Reshaping an antibody interface against a DUF1311 domain-containing protein

The site on this DUF1311 domain-containing protein from Gammaproteobacteria poses a mixed chemical problem. Its helices expose tryptophan, valine and tyrosine, while the neighboring loop carries charged and polar side chains. An antibody Fv must cover the greasy surface without stripping water from charges it cannot pair. All structures and outcomes here are computed, so each verdict reflects a prediction about the interface and no measurement of affinity.

Target: MRFLLVFNLVLMSFCAQAQEREIPEDCEVLEGWVTVWIDQVRQAREQIINLKMEGQAPDSDLESKYEYVKYESERFSKAFETRCNSQGFQAQN

Starting Fv: VH: QVQLVQSGAEVKKPGASVKVSCKAFGYNFDYDFLHWVRQAPGQGLEWVGWIIPKYGITNYAQKFQGRVTMTRDTSISTAYMELSRLRSDDTAVYYCARLKESPSSQDIWGQGTMVTVSS VL: DIQMTQSPSSVSASVGDRVTIACRASESISNNLNWYQQRPGKAPQLLIYAASNLHSGVPSRFSGSGSGTDFTLTINSLQPEDFATYYCQQFFSPAGTFGGGTKLEIK

Predicted structure:
Amino acid sequence: MRFLLVFNLVLMSFCAQAQEREIPEDCEVLEGWVTVWIDQVRQAREQIINLKMEGQAPDSDLESKYEYVKYESERFSKAFETRCNSQGFQAQN
Amino acid sequence: QVQLVQSGAEVKKPGASVKVSCKAFGYNFDYDFLHWVRQAPGQGLEWVGWIIPKYGITNYAQKFQGRVTMTRDTSISTAYMELSRLRSDDTAVYYCARLKESPSSQDIWGQGTMVTVSS
Amino acid sequence: DIQMTQSPSSVSASVGDRVTIACRASESISNNLNWYQQRPGKAPQLLIYAASNLHSGVPSRFSGSGSGTDFTLTINSLQPEDFATYYCQQFFSPAGTFGGGTKLEIK
């Protein structure tokens, strides 16, 4: 198990034990997913902000969703920066 | 052993709604994308959308925005697609599927659910 | 959205023939294209993924080629079980857009 060898996993509550979606190798596909995850982060953050402005707190499901999309956004974006920017990749299409 | 099993055929009138179920066996249902794809009689495949079952995160084709709702019950490994304000041109076989979108992902399709919309 | 156009819409061929089927994307999708086979009354089955990779268990008479906007599925030495409808599908974007299909008929 990859996560059993990384003792820092105990400190990261959003690091799932279940099957994670593998990061695409193709840079154009990877960029498309980065866009999806960033949009999901924006949407979840907006929901949380709107609830707080109404004097409400997000429930545990919304908090968990936000942590998940934030984690995936960071994971995919890091992979994109590492694999695609160093190769001069440009997502024009 | 890995399979997707869908609910049975439905006959609906225009203006009604339909809810199709898709139960997963033999794989981790929660985190894999589950797609819905439809096929009208004698026509091609048309992508409807996907859901990530764990969190209920969805992405719908623009054509279906406002009429489709994808949900799930992870306790029974079951996804649902509901299509509202049905029209006769919504008559189709509706498939749930895992699509191969990475080297390690696996392509798995349900058997399809025929939805007939007739007056 | 990315549109996928298949040609021809149908083709008649004999056992042993070589058949090619084309798929065109409305914008570059690199190699992010799958090919499916669908037999009457059955769900689609994956043949080729990422434009040119043969799916496990698919006979070597199937091959895929192309990149960018123009893709080809080739069937060498057609067999009786190959008479079916074939679809391309792009996965460059998170949406799974399909081509219109090509029906391969025996004659």

Binder residues are marked HC for heavy chain or LC for light chain, and unmarked residues belong to the target. Numbering runs sequentially along each chain. Each mutant is compared with the parent sequence, meaning the best design so far.

The first mutant is HC Y31L/LC F92H. HC Tyr31 only grazes Gln19, while LC Phe92 rests on Glu28 and Val29. The pair ranks higher and joins the parent sequence. HC Leu31 reaches Tyr68, and LC His92 keeps Val29 while adding a backbone hydrogen bond with Trp33. Either new contact could explain the gain.

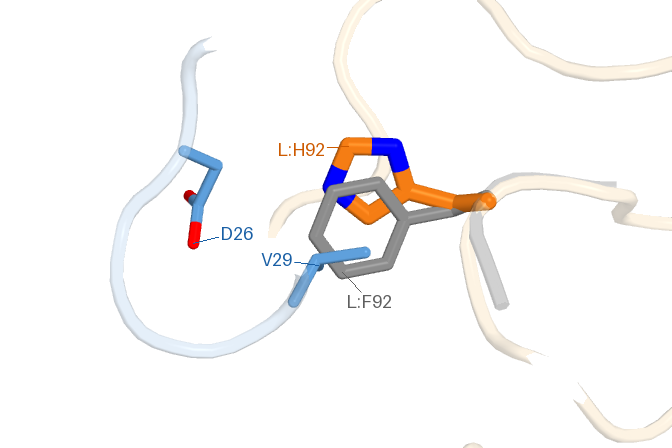
LC F92H near Asp26 and Val29, with the old binder laid onto the new pose, the old side chain gray, the new one orange and target residues blue. In every panel, a dashed line is a polar contact in that particular model; a bond that most other predictions lack is treated as absent in the text.

In HC D30T/I52T, threonines replace an aspartate that hydrogen-bonds to Gln19 and an isoleucine that lies against Trp37. This mutant ranks far lower. HC Thr30 scarcely reaches Gln19, HC Thr52 has no stable partner, and the pose shifts. New hydrogen bonds elsewhere apparently cannot repay these losses.

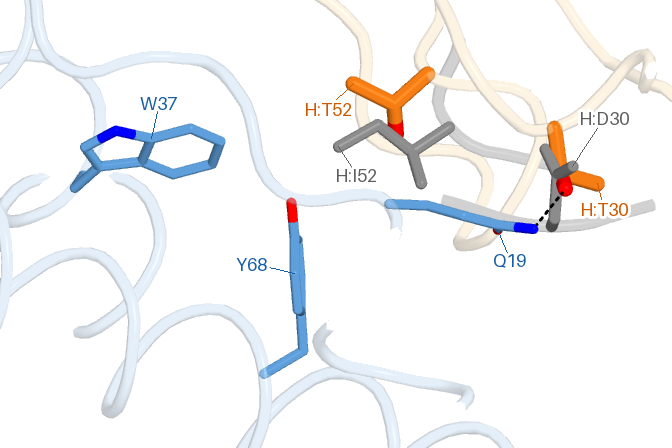
HC D30T/I52T with Gln19, Trp37 and Tyr68.

HC L31Y/HC I57V/LC H92F restores the original aromatics at positions now touching Tyr68, Val29 and Trp33, and trims an isoleucine set among Gln40, Lys65, Tyr68 and Val69. The combination is expected to hurt. HC Val57 keeps the same neighbors, but HC Tyr31 turns to Gln17 and LC Phe92 lacks the backbone bond, making the reversions the likelier cause.

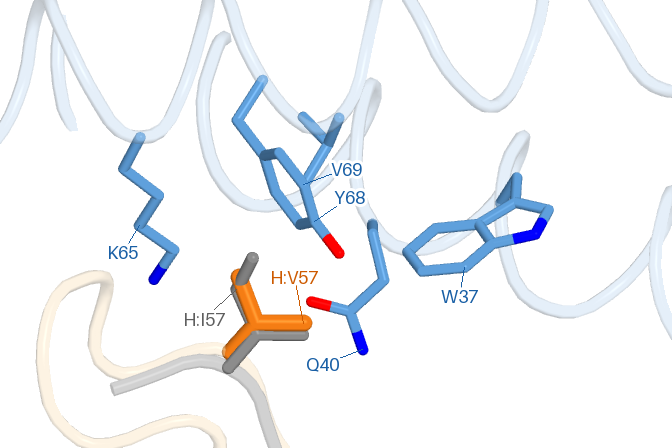
HC I57V among Trp37, Gln40, Lys65, Tyr68 and Val69.

HC D30N/LC S93A neutralizes the aspartate bonded to Gln19 and alters a serine that skims Val29 and Trp33. It ranks lower. LC Ala93 sits much as serine does, whereas HC Asn30 lets go of Gln19 and HC Leu31 leaves Tyr68. The aspartate may help position its loop.

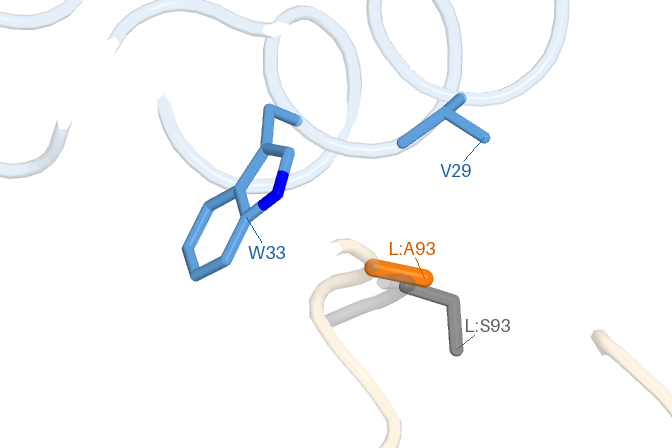
LC S93A beside Val29 and Trp33.

HC L31Y/Y55G changes two neighbors of Tyr68, of which HC Tyr55 also covers Ser64 and Lys65. The result ranks lower. HC Tyr31 meets Gln19 and Tyr68, but HC Gly55 merely brushes Lys65 and the pose moves. Losing the ring's broad surface probably outweighs the contacts gained.

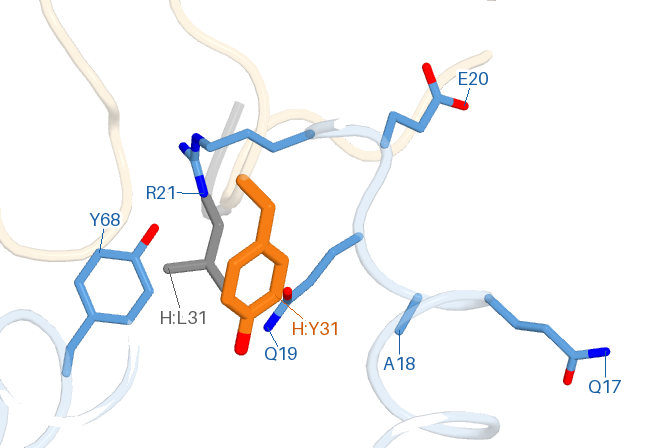
HC L31Y with Gln19, Glu20, Arg21 and Tyr68.

Next comes HC F33L/HC I57V/LC H55E. HC Phe33 lies on Arg21 and Trp33, HC Ile57 meets Gln40, Lys65, Tyr68 and Val69, and LC His55 has no lasting contact. These swaps are expected to help, and all enter the parent sequence. Both smaller side chains keep their partners, LC Glu55 stays off the target, and HC Leu31 gains Glu20 as HC Tyr55 loses Lys65. Reduced bulk may let the loops settle, though no single swap can take the credit.

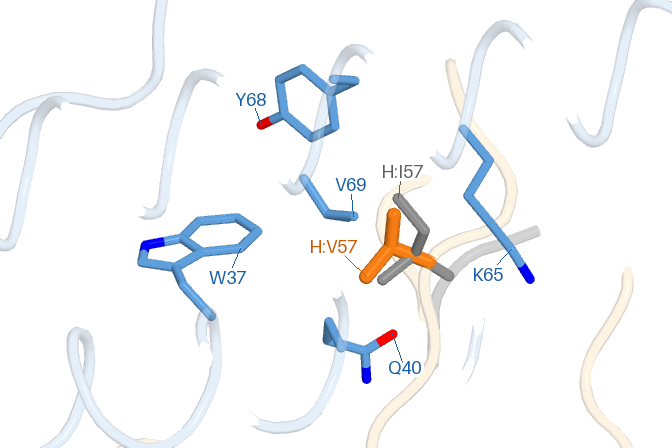
HC I57V with Trp37, Gln40, Lys65, Tyr68 and Val69 around it.

LC S28N/N32Y alters a serine lightly touching Glu28 and an asparagine just within reach of Asp26 and Val29. The mutant ranks higher and becomes the parent sequence. LC Asn28 remains peripheral, while LC Tyr32 lies against Asp26 and Val29 and HC Leu31 gains packing against Arg21. A ring with a polar tip plausibly suits this border between acidic and nonpolar surface.

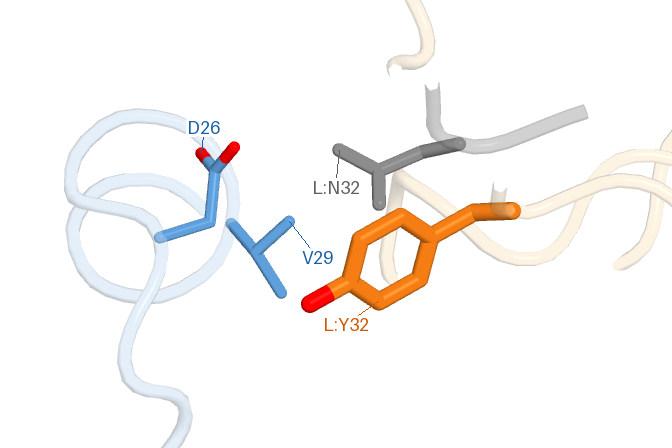
LC N32Y beside Asp26 and Val29.

HC Y55D/LC P94Y replaces the ring on Ser64 and Tyr68 and the proline nestled against Gly32, Trp33 and Val36. It ranks far lower. No reliable pose emerges, so new contacts cannot be read. Charge beside Tyr68 or crowding near Gly32 could be responsible.

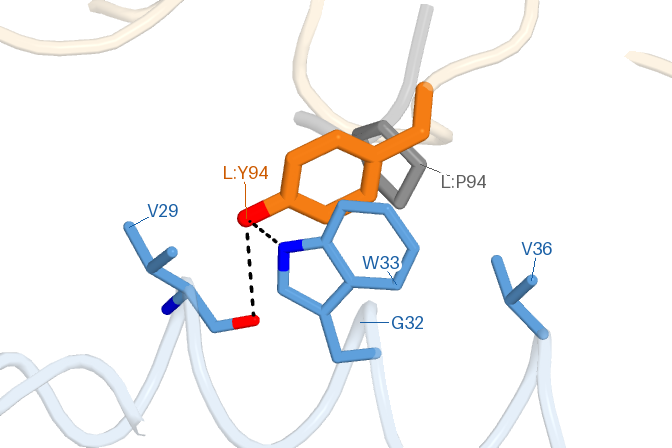
LC P94Y with Val29, Gly32, Trp33 and Val36.

HC L33Q/HC V57T/LC P94E exchanges the leucine on Arg21 and Trp33, the valine beside Tyr68 and Val69, and the same proline. This set is expected to hurt greatly. The binder's placement is again uncertain, but polar groups would likely pay a price for shedding water against these nonpolar patches.

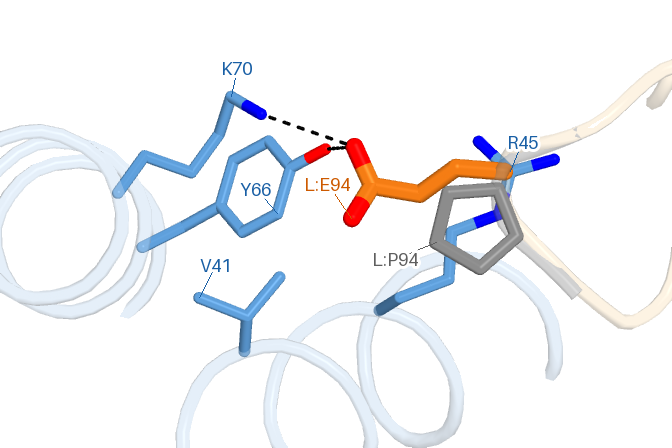
LC P94E with Val41, Arg45, Tyr66 and Lys70, the old binder laid onto the new pose.

In HC L33I/HC E101S/LC S30G, the leucine on Arg21 and Trp33 changes along with a glutamate grazing Arg21 and a serine grazing Asp26. The mutant ranks far lower. HC Ile33 keeps its partners, the other two positions lose touch, and the salt bridge from HC Arg72 to Asp61 disappears. That loss may matter, although the contacts do not reveal which swap causes it.

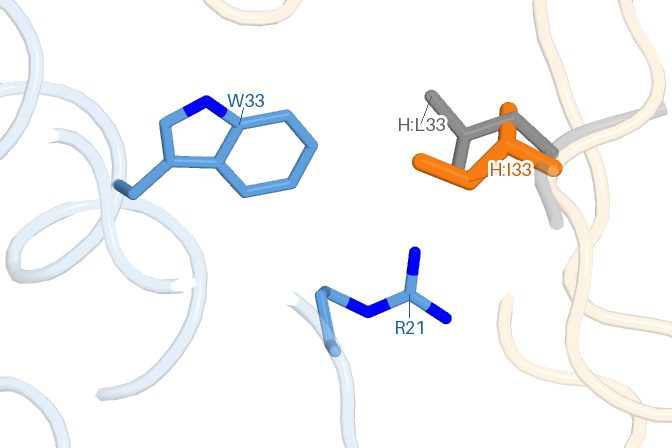
HC L33I beside Arg21 and Trp33.

HC L31K/HC S102A/LC S30F replaces a leucine that now spans Gln19, Glu20, Arg21 and Tyr68, plus serines skimming Glu22 and Asp26. Together they are expected to hurt badly. HC Lys31 retains Tyr68 and a backbone hydrogen bond to Arg21, but no longer nestles against the target loop. The pose shifts, and LC Phe30 takes over Asp26 from LC Tyr32. Both rearrangements may contribute.

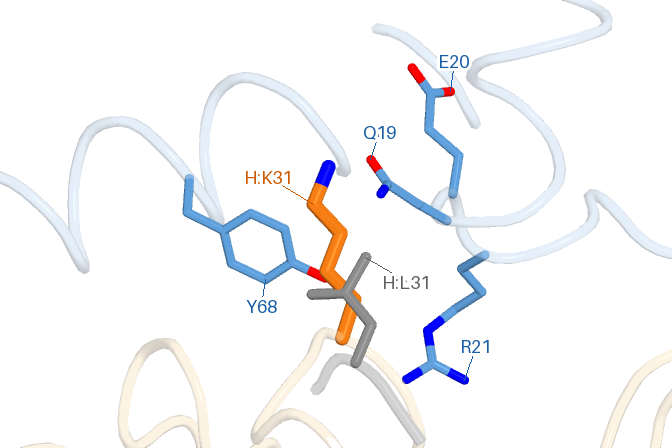
HC L31K among Gln19, Glu20, Arg21 and Tyr68.

HC Y55F/E101D removes the hydroxyl from the ring on Ser64 and Tyr68 and shortens the acid near Arg21. The ranking is essentially unchanged, and the parent sequence stays. Both positions keep their contacts, suggesting that the hydroxyl and the acid's extra length are dispensable.

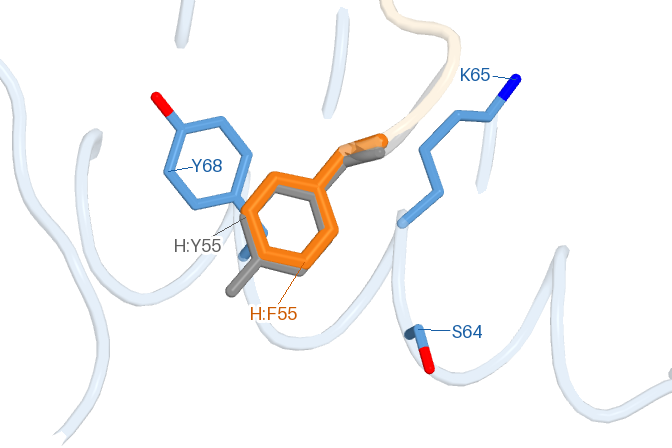
HC Y55F with Ser64, Lys65 and Tyr68.

HC L31Y/K54G changes the leucine bridging the target loop and Tyr68, along with a lysine that has no regular partner. This one ranks lower. HC Tyr31 holds Gln19 and the backbone bond to Arg21 but gives up the remaining packing, and the Asp61 salt bridge is lost. Leucine seems the better fit, though glycine could also loosen its own loop.

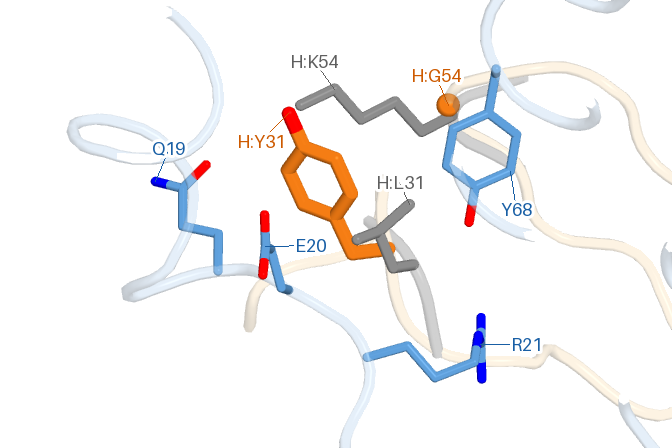
HC L31Y/K54G with Gln19, Glu20, Arg21 and Tyr68.

HC L31Y/LC H92F reverts that same leucine and the histidine now lying on Glu28 and Val29. The pair ranks far lower. LC Phe92 keeps both neighbors, whereas HC Tyr31 makes only glancing contact with Gln19 and Arg21. This points toward HC position 31, without excluding a benefit from histidine's polarity beside Glu28.

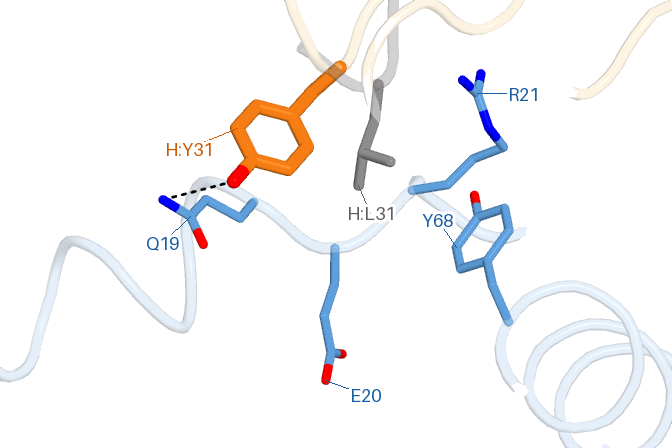
HC L31Y near Gln19, Glu20, Arg21 and Tyr68.

With HC Y55I/E101Y, the ring on Ser64 and Tyr68 becomes a branched chain and the acid near Arg21 becomes aromatic. The swaps are expected to hurt severely. HC Ile55 keeps its neighbors, while Arg21 engages HC Tyr101 and forms a salt bridge with HC Asp32. HC Leu31 loses both its packing and its backbone bond to Arg21, so the new contacts may displace better ones.

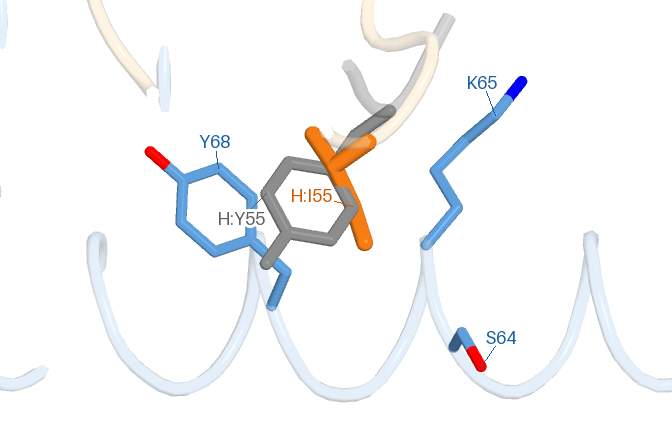
HC Y55I with Ser64, Lys65 and Tyr68.

HC I52L/T58N changes the isoleucine on Trp37 and a threonine with a backbone hydrogen bond to Gln40. It ranks far lower. HC Asn58 preserves that bond, but HC Leu52 leaves Trp37 for Arg21 and Tyr68, and HC Leu31 loses its packing there and on Glu20. Moving the side chain's branch point probably sets the two leucines in competition.

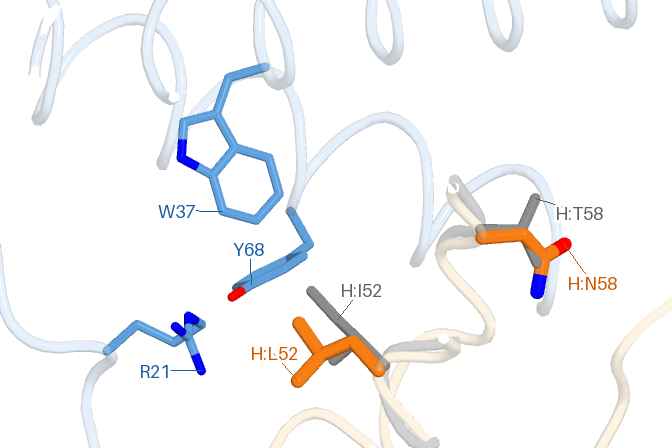
HC I52L/T58N with Arg21, Trp37 and Tyr68.

The best design overall carries HC Y31L/F33L/I57V and LC S28N/N32Y/H55E/F92H. It ranks far higher than the start, and its interface is predicted with confidence.

Final Fv: VH: QVQLVQSGAEVKKPGASVKVSCKAFGYNFDLDLLHWVRQAPGQGLEWVGWIIPKYGVTNYAQKFQGRVTMTRDTSISTAYMELSRLRSDDTAVYYCARLKESPSSQDIWGQGTMVTVSS VL: DIQMTQSPSSVSASVGDRVTIACRASENISNYLNWYQQRPGKAPQLLIYAASNLESGVPSRFSGSGSGTDFTLTINSLQPEDFATYYCQQFHSPAGTFGGGTKLEIK

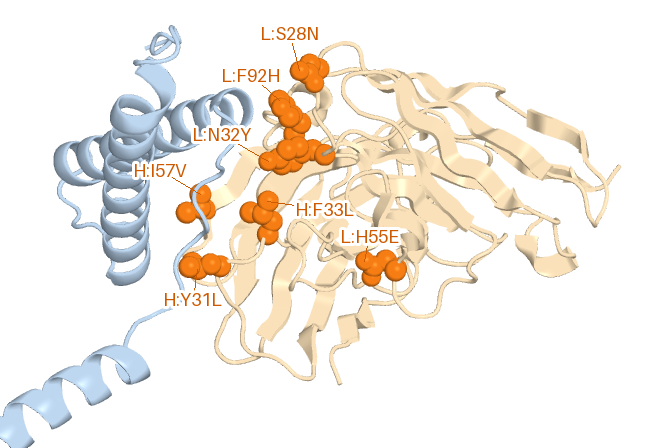
The whole final complex, with the target pale blue, the binder pale orange and side chains that differ from the start as orange spheres.

Against this target, the predictions favor compact nonpolar side chains at the center: HC Leu31 between the target loop and Tyr68, HC Leu33 on Arg21 and Trp33, HC Ile52 on Trp37, HC Val57 beside Val69, and LC Pro94 against Gly32, Trp33 and Val36. HC Trp50, never varied, also covers Trp33 and Val36. Around this core they favor rings, with tyrosine or phenylalanine at HC position 55, and LC Tyr32 and LC His92 where Val29 meets acidic neighbors. Polar features that appear worth keeping are HC Asp30, the salt bridge from HC Arg72 to Asp61, and the backbone bonds to Arg21 and Gln40.

The predictions disfavor mutants with tyrosine or lysine at HC position 31, threonine or leucine at HC position 52, no ring at HC position 55, no acid at HC position 101, or added polarity in the core. Because these swaps come in combinations, each preference is an inference, but together they suggest matching shape before adding bulk.